Biochemist: The target is the C-terminal domain of a Lachnospiraceae protein related to the sporulation factor Spo0A. The binder is a nanobody, numbered sequentially along its chain.

Target: MTLEEVLMEVHYLKSYKGYPCLVSCVKRVVEDETRLCEIRKRVYLPVAEEQGIKLQNLEKNLRTVRDVFQMRGGIKMLEKHLGGKHEFFIYPRELIEALADCITNE

Starting nanobody: QVQLQESGGGLVQAGGSLRLSCAASGRTFSDDDLGWFRQAPGKEREFVAAVLWSGITYYNADSVKGRFTISRDNAKNTVSLQMNSLKPEDTAVYYCAAIEESLSTGRPIVYWGQGTQVTVSS

Co-folded model of the target and the binder:
Amino acid sequence: MTLEEVLMEVHYLKSYKGYPCLVSCVKRVVEDETRLCEIRKRVYLPVAEEQGIKLQNLEKNLRTVRDVFQMRGGIKMLEKHLGGKHEFFIYPRELIEALADCITNE
Amino acid sequence: QVQLQESGGGLVQAGGSLRLSCAASGRTFSDDDLGWFRQAPGKEREFVAAVLWSGITYYNADSVKGRFTISRDNAKNTVSLQMNSLKPEDTAVYYCAAIEESLSTGRPIVYWGQGTQVTVSS
Repeated sequence: MTLEEVLMEVHYLKSYKGYPCLVSCVKRVVEDETRLCEIRKRVYLPVAEEQGIKLQNLEKNLRTVRDVFQMRGGIKMLEKHLGGKHEFFIYPRELIEALADCITNE
Repeated sequence: QVQLQESGGGLVQAGGSLRLSCAASGRTFSDDDLGWFRQAPGKEREFVAAVLWSGITYYNADSVKGRFTISRDNAKNTVSLQMNSLKPEDTAVYYCAAIEESLSTGRPIVYWGQGTQVTVSS
């Protein structure tokens, strides 16, 4: 599946404030998954700079993406890519990792 | 001006039940996706349950499986969470949430309630 297809399944539209934030974060993890080890430094800061927003606003946008994803059945949709029994995402990093796995291994 | 107001929280003994309710002012819930989240002291906010505008429901299965039921009443403009077989680990502030599709901006707005405390004593 493409990232666009996954986002359409949960009705997360391209016009949503968090859409470009999420897409850019997932892309960077797909390019180099070791970035997950220092995600604020290696993913969030570069994405915030690229998007012209403060780091704290990026992180707020990502938390909102996580919340919307969970409310709209995103866990069930991604269950094949969660590597076990993940029932919800505590951190946006977990959603980003699952999405990167989904688009890499499908 | 949109406000969400939770009610029904309180102190309850383990094994007991509570019913939380959330009412909106300044907005009609009928087209919204609605949900409940909770936050214990020192922890991140955690998803509990959601009910979509279509009536489809989702739960955080490990934490709440079989014990909690989310429901909506569009005529009363409310969403409720029936919590049975409560455990001390359910102690948290519970927040109501609504996702609005903003037609003028095309961006979702997530509205949050102010929260209601649920305390489950052992």

Where is the site?

Structural biologist: It covers the target's helical residues from T64 to K76, plus loops around Y16 and F88. All the structures and binding outcomes here are computed predictions, not measurements. Each variant is compared with the parent, the best design so far.

Biochemist: In the binder's CDR1, D33 forms a salt bridge with target R72. What does D33N do?

Structural biologist: It is predicted to impair binding greatly, and no reliable pose emerges. Asparagine keeps the size but loses the charge, which this parent probably depends on.

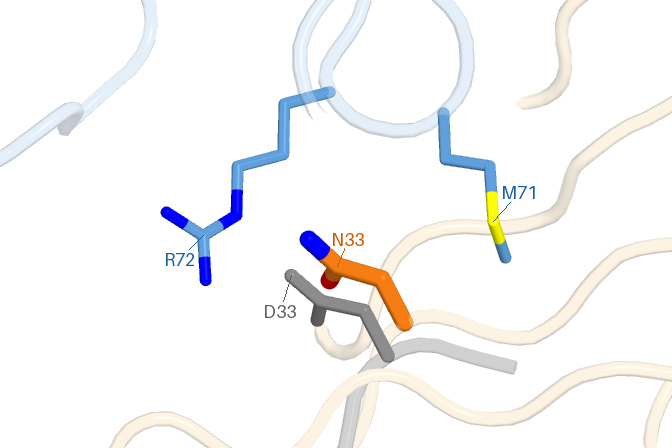
D33N near target M71 and R72, with the old side chain gray, the new one orange and target residues blue. Here and below, any dashes link polar atoms that lie close in one sampled model; only those that persist from model to model count as bonds in the text.

Biochemist: And D33Q, a longer amide in place of that bridging aspartate?

Structural biologist: Computed binding falls sharply, again with an uncertain pose. Extra reach apparently cannot replace the charge.

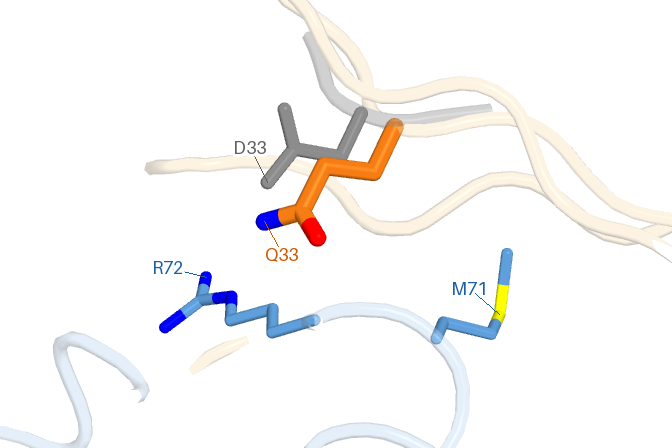
D33Q near target M71 and R72.

Biochemist: In CDR3, E101 hydrogen-bonds to target Y16 and pairs with R72, while P108 rests on Y16. What about E101D with P108V?

Structural biologist: This is a better predicted binder and becomes the parent. D101 keeps both interactions and also packs on Y16, as does V108. The loop may fit more snugly, but neither mutation can be credited alone.

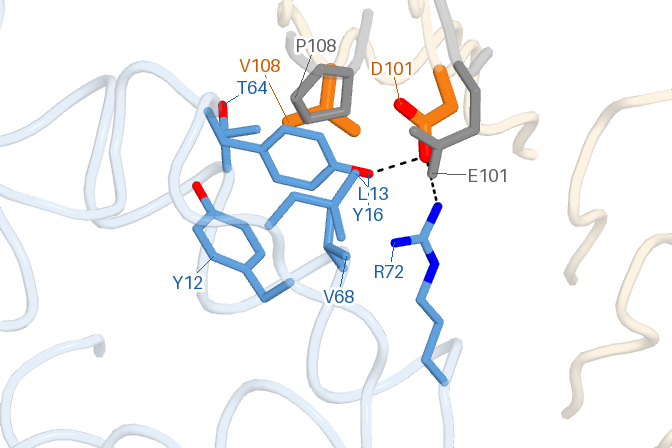
E101D and P108V with target Y12, Y16, V68 and R72.

Biochemist: CDR3's I99 lies against target V68 and M71. What happens with I99V?

Structural biologist: It is expected to reduce affinity greatly. Valine reaches only M71, and the binder's L52 and A97 lose contacts too. In this parent, the smaller side chain seems to loosen packing against the helix.

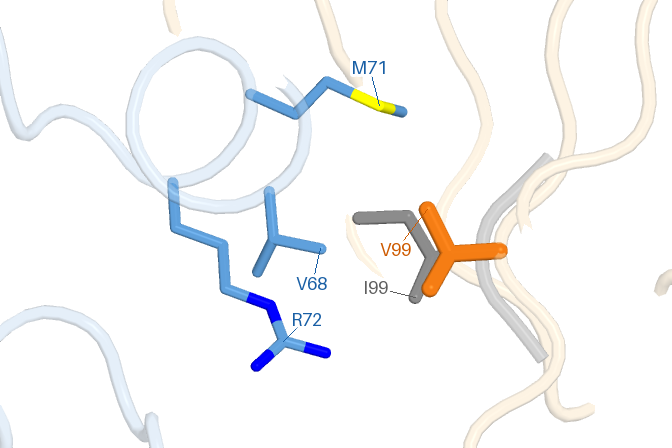
I99V with target V68, M71 and R72.

Biochemist: D33 and CDR2's L52 both meet target R72, and CDR3's G106 grazes S15 and Y16. How do D33Y, L52F and G106D fare together?

Structural biologist: Computed binding goes down. Y33 packs on M71 and R72, and the binder's D32 takes over the salt bridge, but F52 has no stable contact and D106 remains peripheral. The rings may fit poorly around R72.

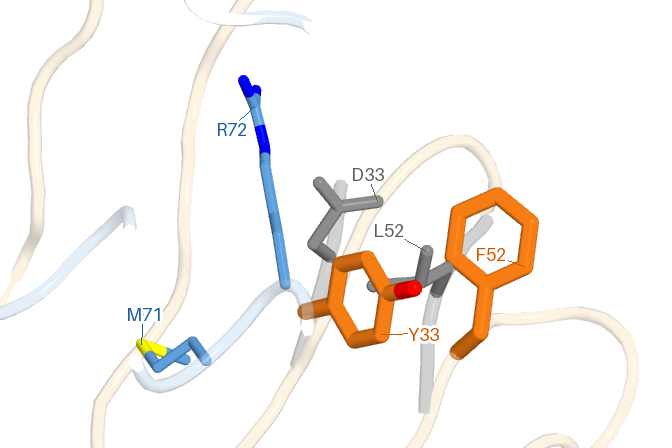
D33Y and L52F near target M71 and R72.

Biochemist: What about G106T alone, at that lightly touching glycine?

Structural biologist: It is a poorer predicted binder, despite a new backbone hydrogen bond to target K17 and V108 reaching Y12. The contacts don't explain it; perhaps the loop needs glycine's flexibility.

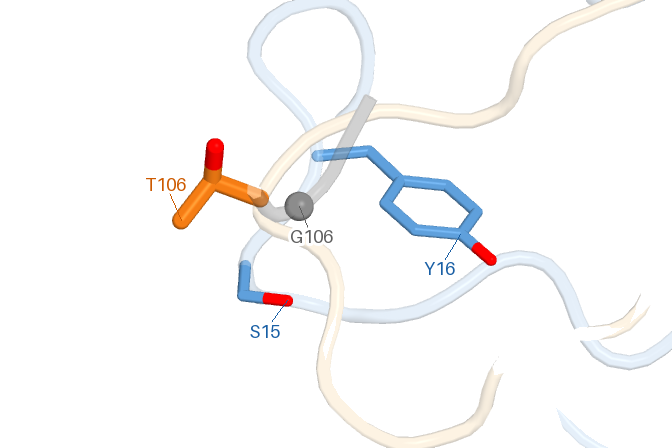
G106T beside target S15 and Y16.

Biochemist: CDR2's Y58 packs on target R72 and G73, D101 holds Y16 and R72, and CDR3's R107 sits near K17. What do Y58I, D101E and R107L give?

Structural biologist: They are predicted to improve binding and are carried forward. I58 makes no lasting contact, but neighboring Y59 reaches R72, and framework F37 and F47 gain target Q70 and I75. E101 keeps the same partners. L107 only brushes K17, so relief of charge repulsion may contribute.

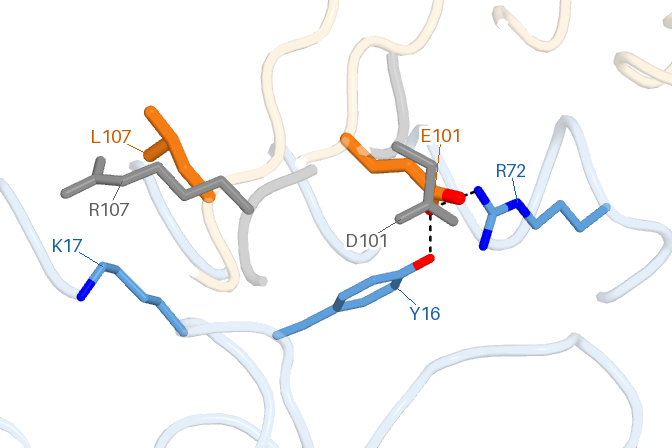
D101E and R107L with target Y16, K17 and R72.

Biochemist: Now I99V, E101D and V110I. I99 touches target V68 and M71, E101 holds Y16 and R72, and CDR3's V110 skims T64, D67 and V68.

Structural biologist: The combination is expected to reduce affinity. I110 packs on all three, and D101 keeps its partners, but V99 loses V68 and the framework loses Q70 and I75. Bulk at 110 may shift the pose.

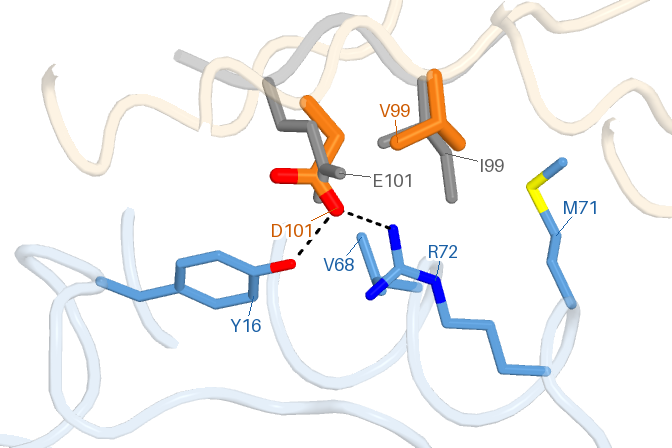
E101D and I99V with target Y16, V68, M71 and R72.

Biochemist: I58 has no regular partner, and L107 hardly meets target K17. What about I58Y with L107D?

Structural biologist: Computed binding is about the same, so the parent stays. Y58 regains R72 and G73, and D107 forms a salt bridge with K17. Lost contacts from the binder's F37, F47 and Y59 may offset those gains.

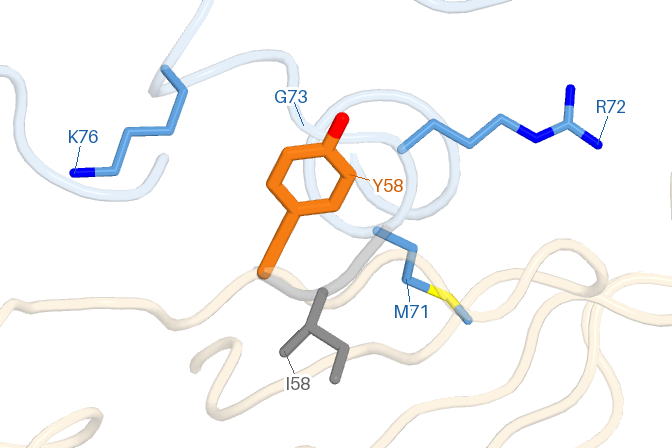
I58Y near target R72, G73 and K76, with the old binder laid onto the new pose.

Biochemist: Suppose I58Y, at that unengaged position, comes with E101D, at the contact with target Y16 and R72?

Structural biologist: That is a much poorer predicted binder. Y58 packs on R72 and G73, and D101 keeps its partners, while F47 loses I75 and Y59 loses R72. These exchanges don't explain so large a drop.

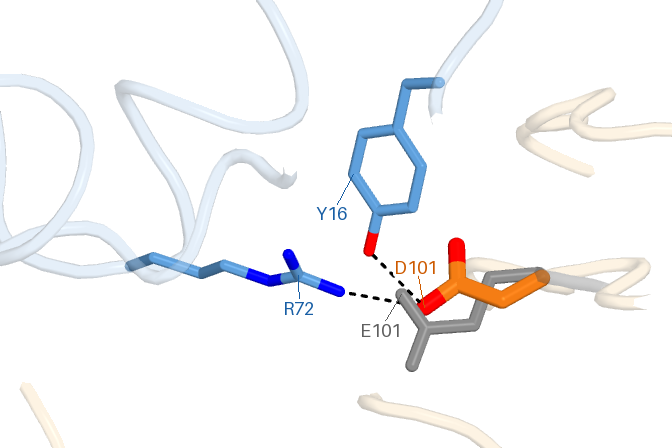
E101D with target Y16 and R72.

Biochemist: What about I99V, E101D and L107D? The old residues touch target V68 and M71, Y16 and R72, and, faintly, K17.

Structural biologist: Computed binding goes up, making this the parent. D107 packs on Y16 and K17 and hydrogen-bonds to the K17 backbone. V99 touches only M71, D101 keeps its partners, and V108 gains Y12 and V68. A better-anchored loop may make the smaller valine at 99 acceptable.

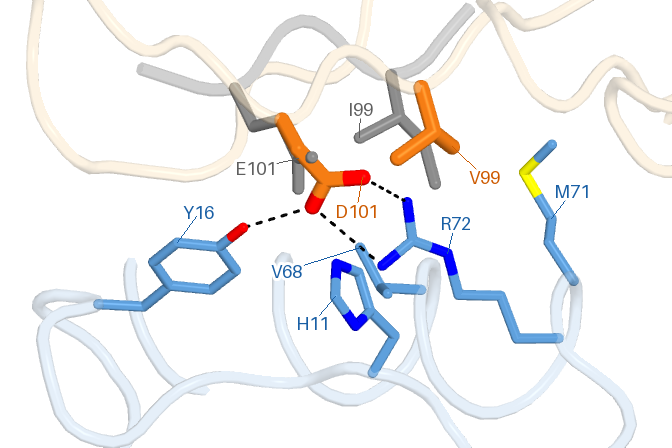
E101D and I99V with target Y16, V68, M71 and R72.

Biochemist: Then V99L, D107K and V108P, replacing the residues on target M71, on Y16 and K17, and on Y12, Y16 and V68?

Structural biologist: They are predicted to impair binding severely. L99 reaches V68, M71 and R72, but K107 disengages and P108 keeps only Y16. Repulsion from K17 and lost loop packing are plausible causes.

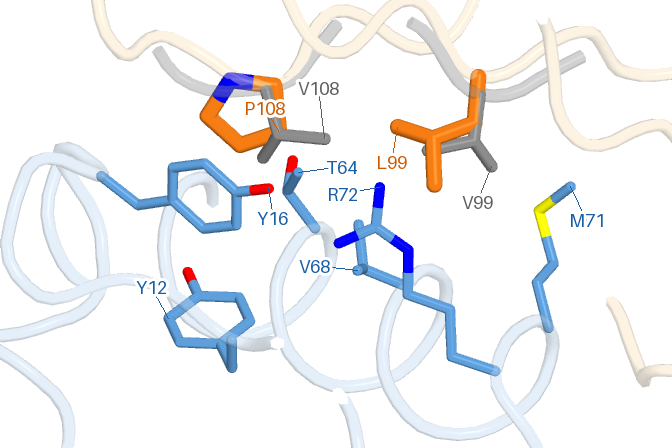
V108P and V99L with target Y12, Y16, V68, M71 and R72.

Biochemist: And V108T alone, against target Y12, Y16 and V68?

Structural biologist: It is expected to reduce affinity, although threonine keeps those contacts. Its hydroxyl probably suits this hydrophobic patch less well than valine's methyl.

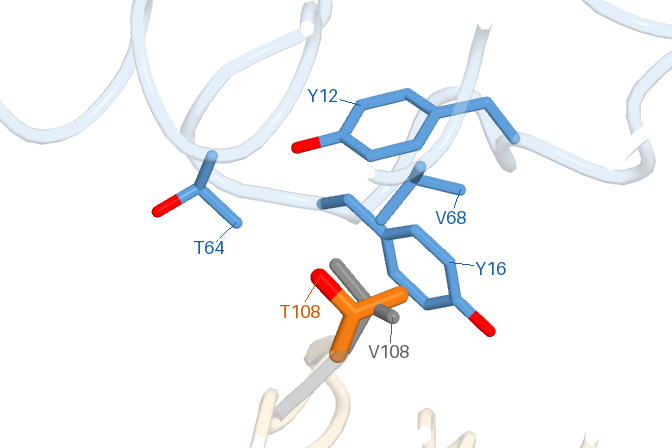
V108T with target Y12, Y16 and V68.

Biochemist: D33 and D101 both pair with target R72, and D101 also holds Y16. What do D33S and D101N do?

Structural biologist: Predicted binding is essentially unchanged, and the parent stays. S33 packs on M71 and hydrogen-bonds to its backbone, N101 keeps Y16, and the binder's D32 bridges to R72. That substitute charge and the new hydrogen bond may compensate.

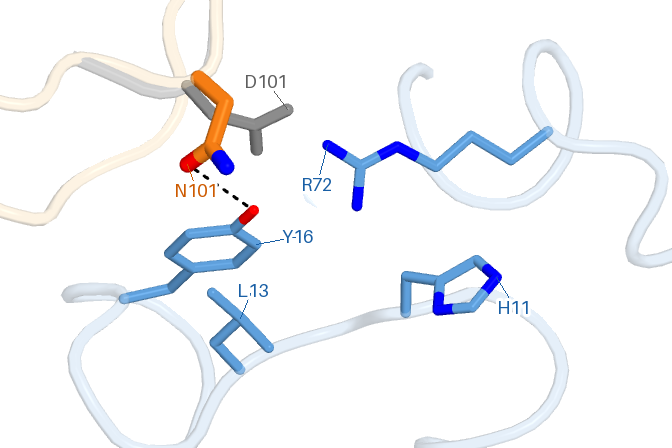
D101N near target Y16 and R72.

Biochemist: CDR2's Y59 touches target R72 and G73, D107 holds Y16 and K17, and V110 grazes T64 and V68. What about Y59L, D107W and V110L?

Structural biologist: Computed binding drops steeply. L59 keeps only R72, W107 lies on K17, G18 and N61, and L110 meets D67. The loop gains backbone hydrogen bonds to K17, but the binder's E44, V108 and W112 lose contacts. The added bulk may displace the nanobody.

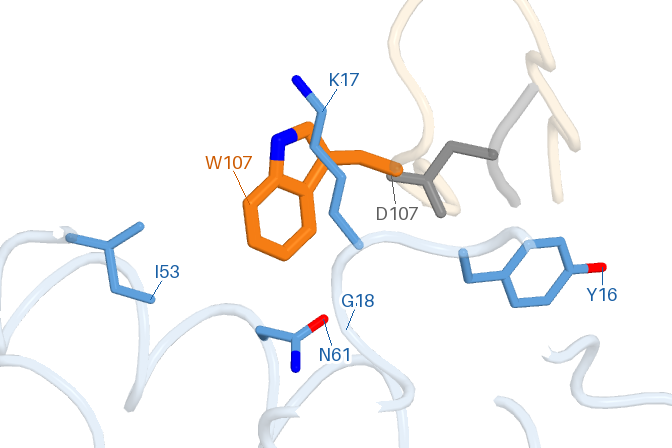
D107W with target Y16, K17, G18 and N61.

Biochemist: I58 still lacks a stable partner. What does I58Y do by itself?

Structural biologist: It is predicted to improve binding and is kept. Y58 packs on target R72, G73 and K76, taking over from Y59. Framework N60 reaches F88, and D62 pairs with K85. The ring seems to cover the helix end well, though its mixed earlier results suggest this depends on CDR3.

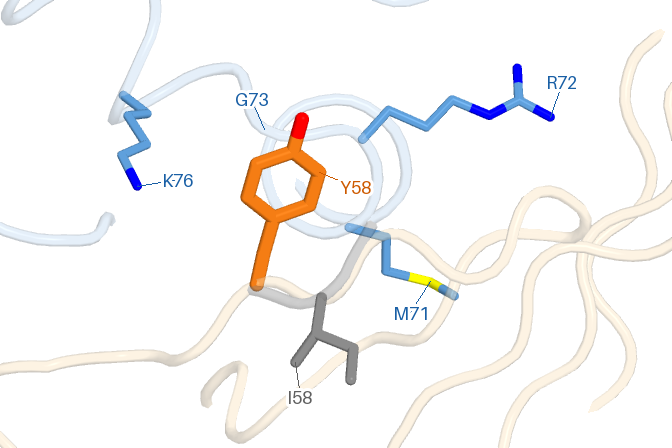
I58Y with target R72, G73 and K76, with the old binder laid onto the new pose.

Biochemist: Which design is best overall?

Structural biologist: That one, a far better predicted binder than the start, with a confidently modelled interface. Its net mutations are I99V, E101D, R107D and P108V.

Final nanobody: QVQLQESGGGLVQAGGSLRLSCAASGRTFSDDDLGWFRQAPGKEREFVAAVLWSGITYYNADSVKGRFTISRDNAKNTVSLQMNSLKPEDTAVYYCAAVEDSLSTGDVIVYWGQGTQVTVSS

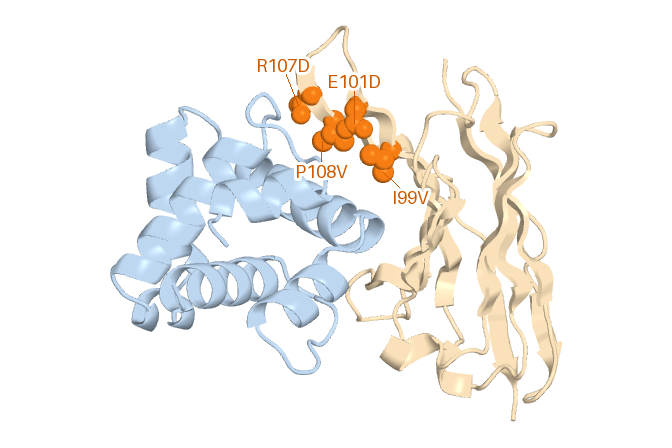
The final complex, with the target pale blue, the binder pale orange and side chains that differ from the start as orange spheres.

Biochemist: So what does this target want?

Structural biologist: The predictions favor negative charge around target R72, supplied by binder D33 and D101, though D32 can sometimes stand in. Target M71 takes hydrophobic packing from F37, F47, A50 and V99, with Y58 covering the helix end. Against the target's Y16 loop, they favor glycine at 106, aspartate at 107 and valine at 108. Position 107 is especially telling: the final design differs from the poorly faring lone I99V variant only by R107D.

They disfavor amides at 33 without a substitute charge, positive charge facing target K17, a hydroxyl at 108 and, less certainly, bulk at 107 and 110. The choices at 58 and 99 depend on the rest of CDR3, so they are best judged in combination.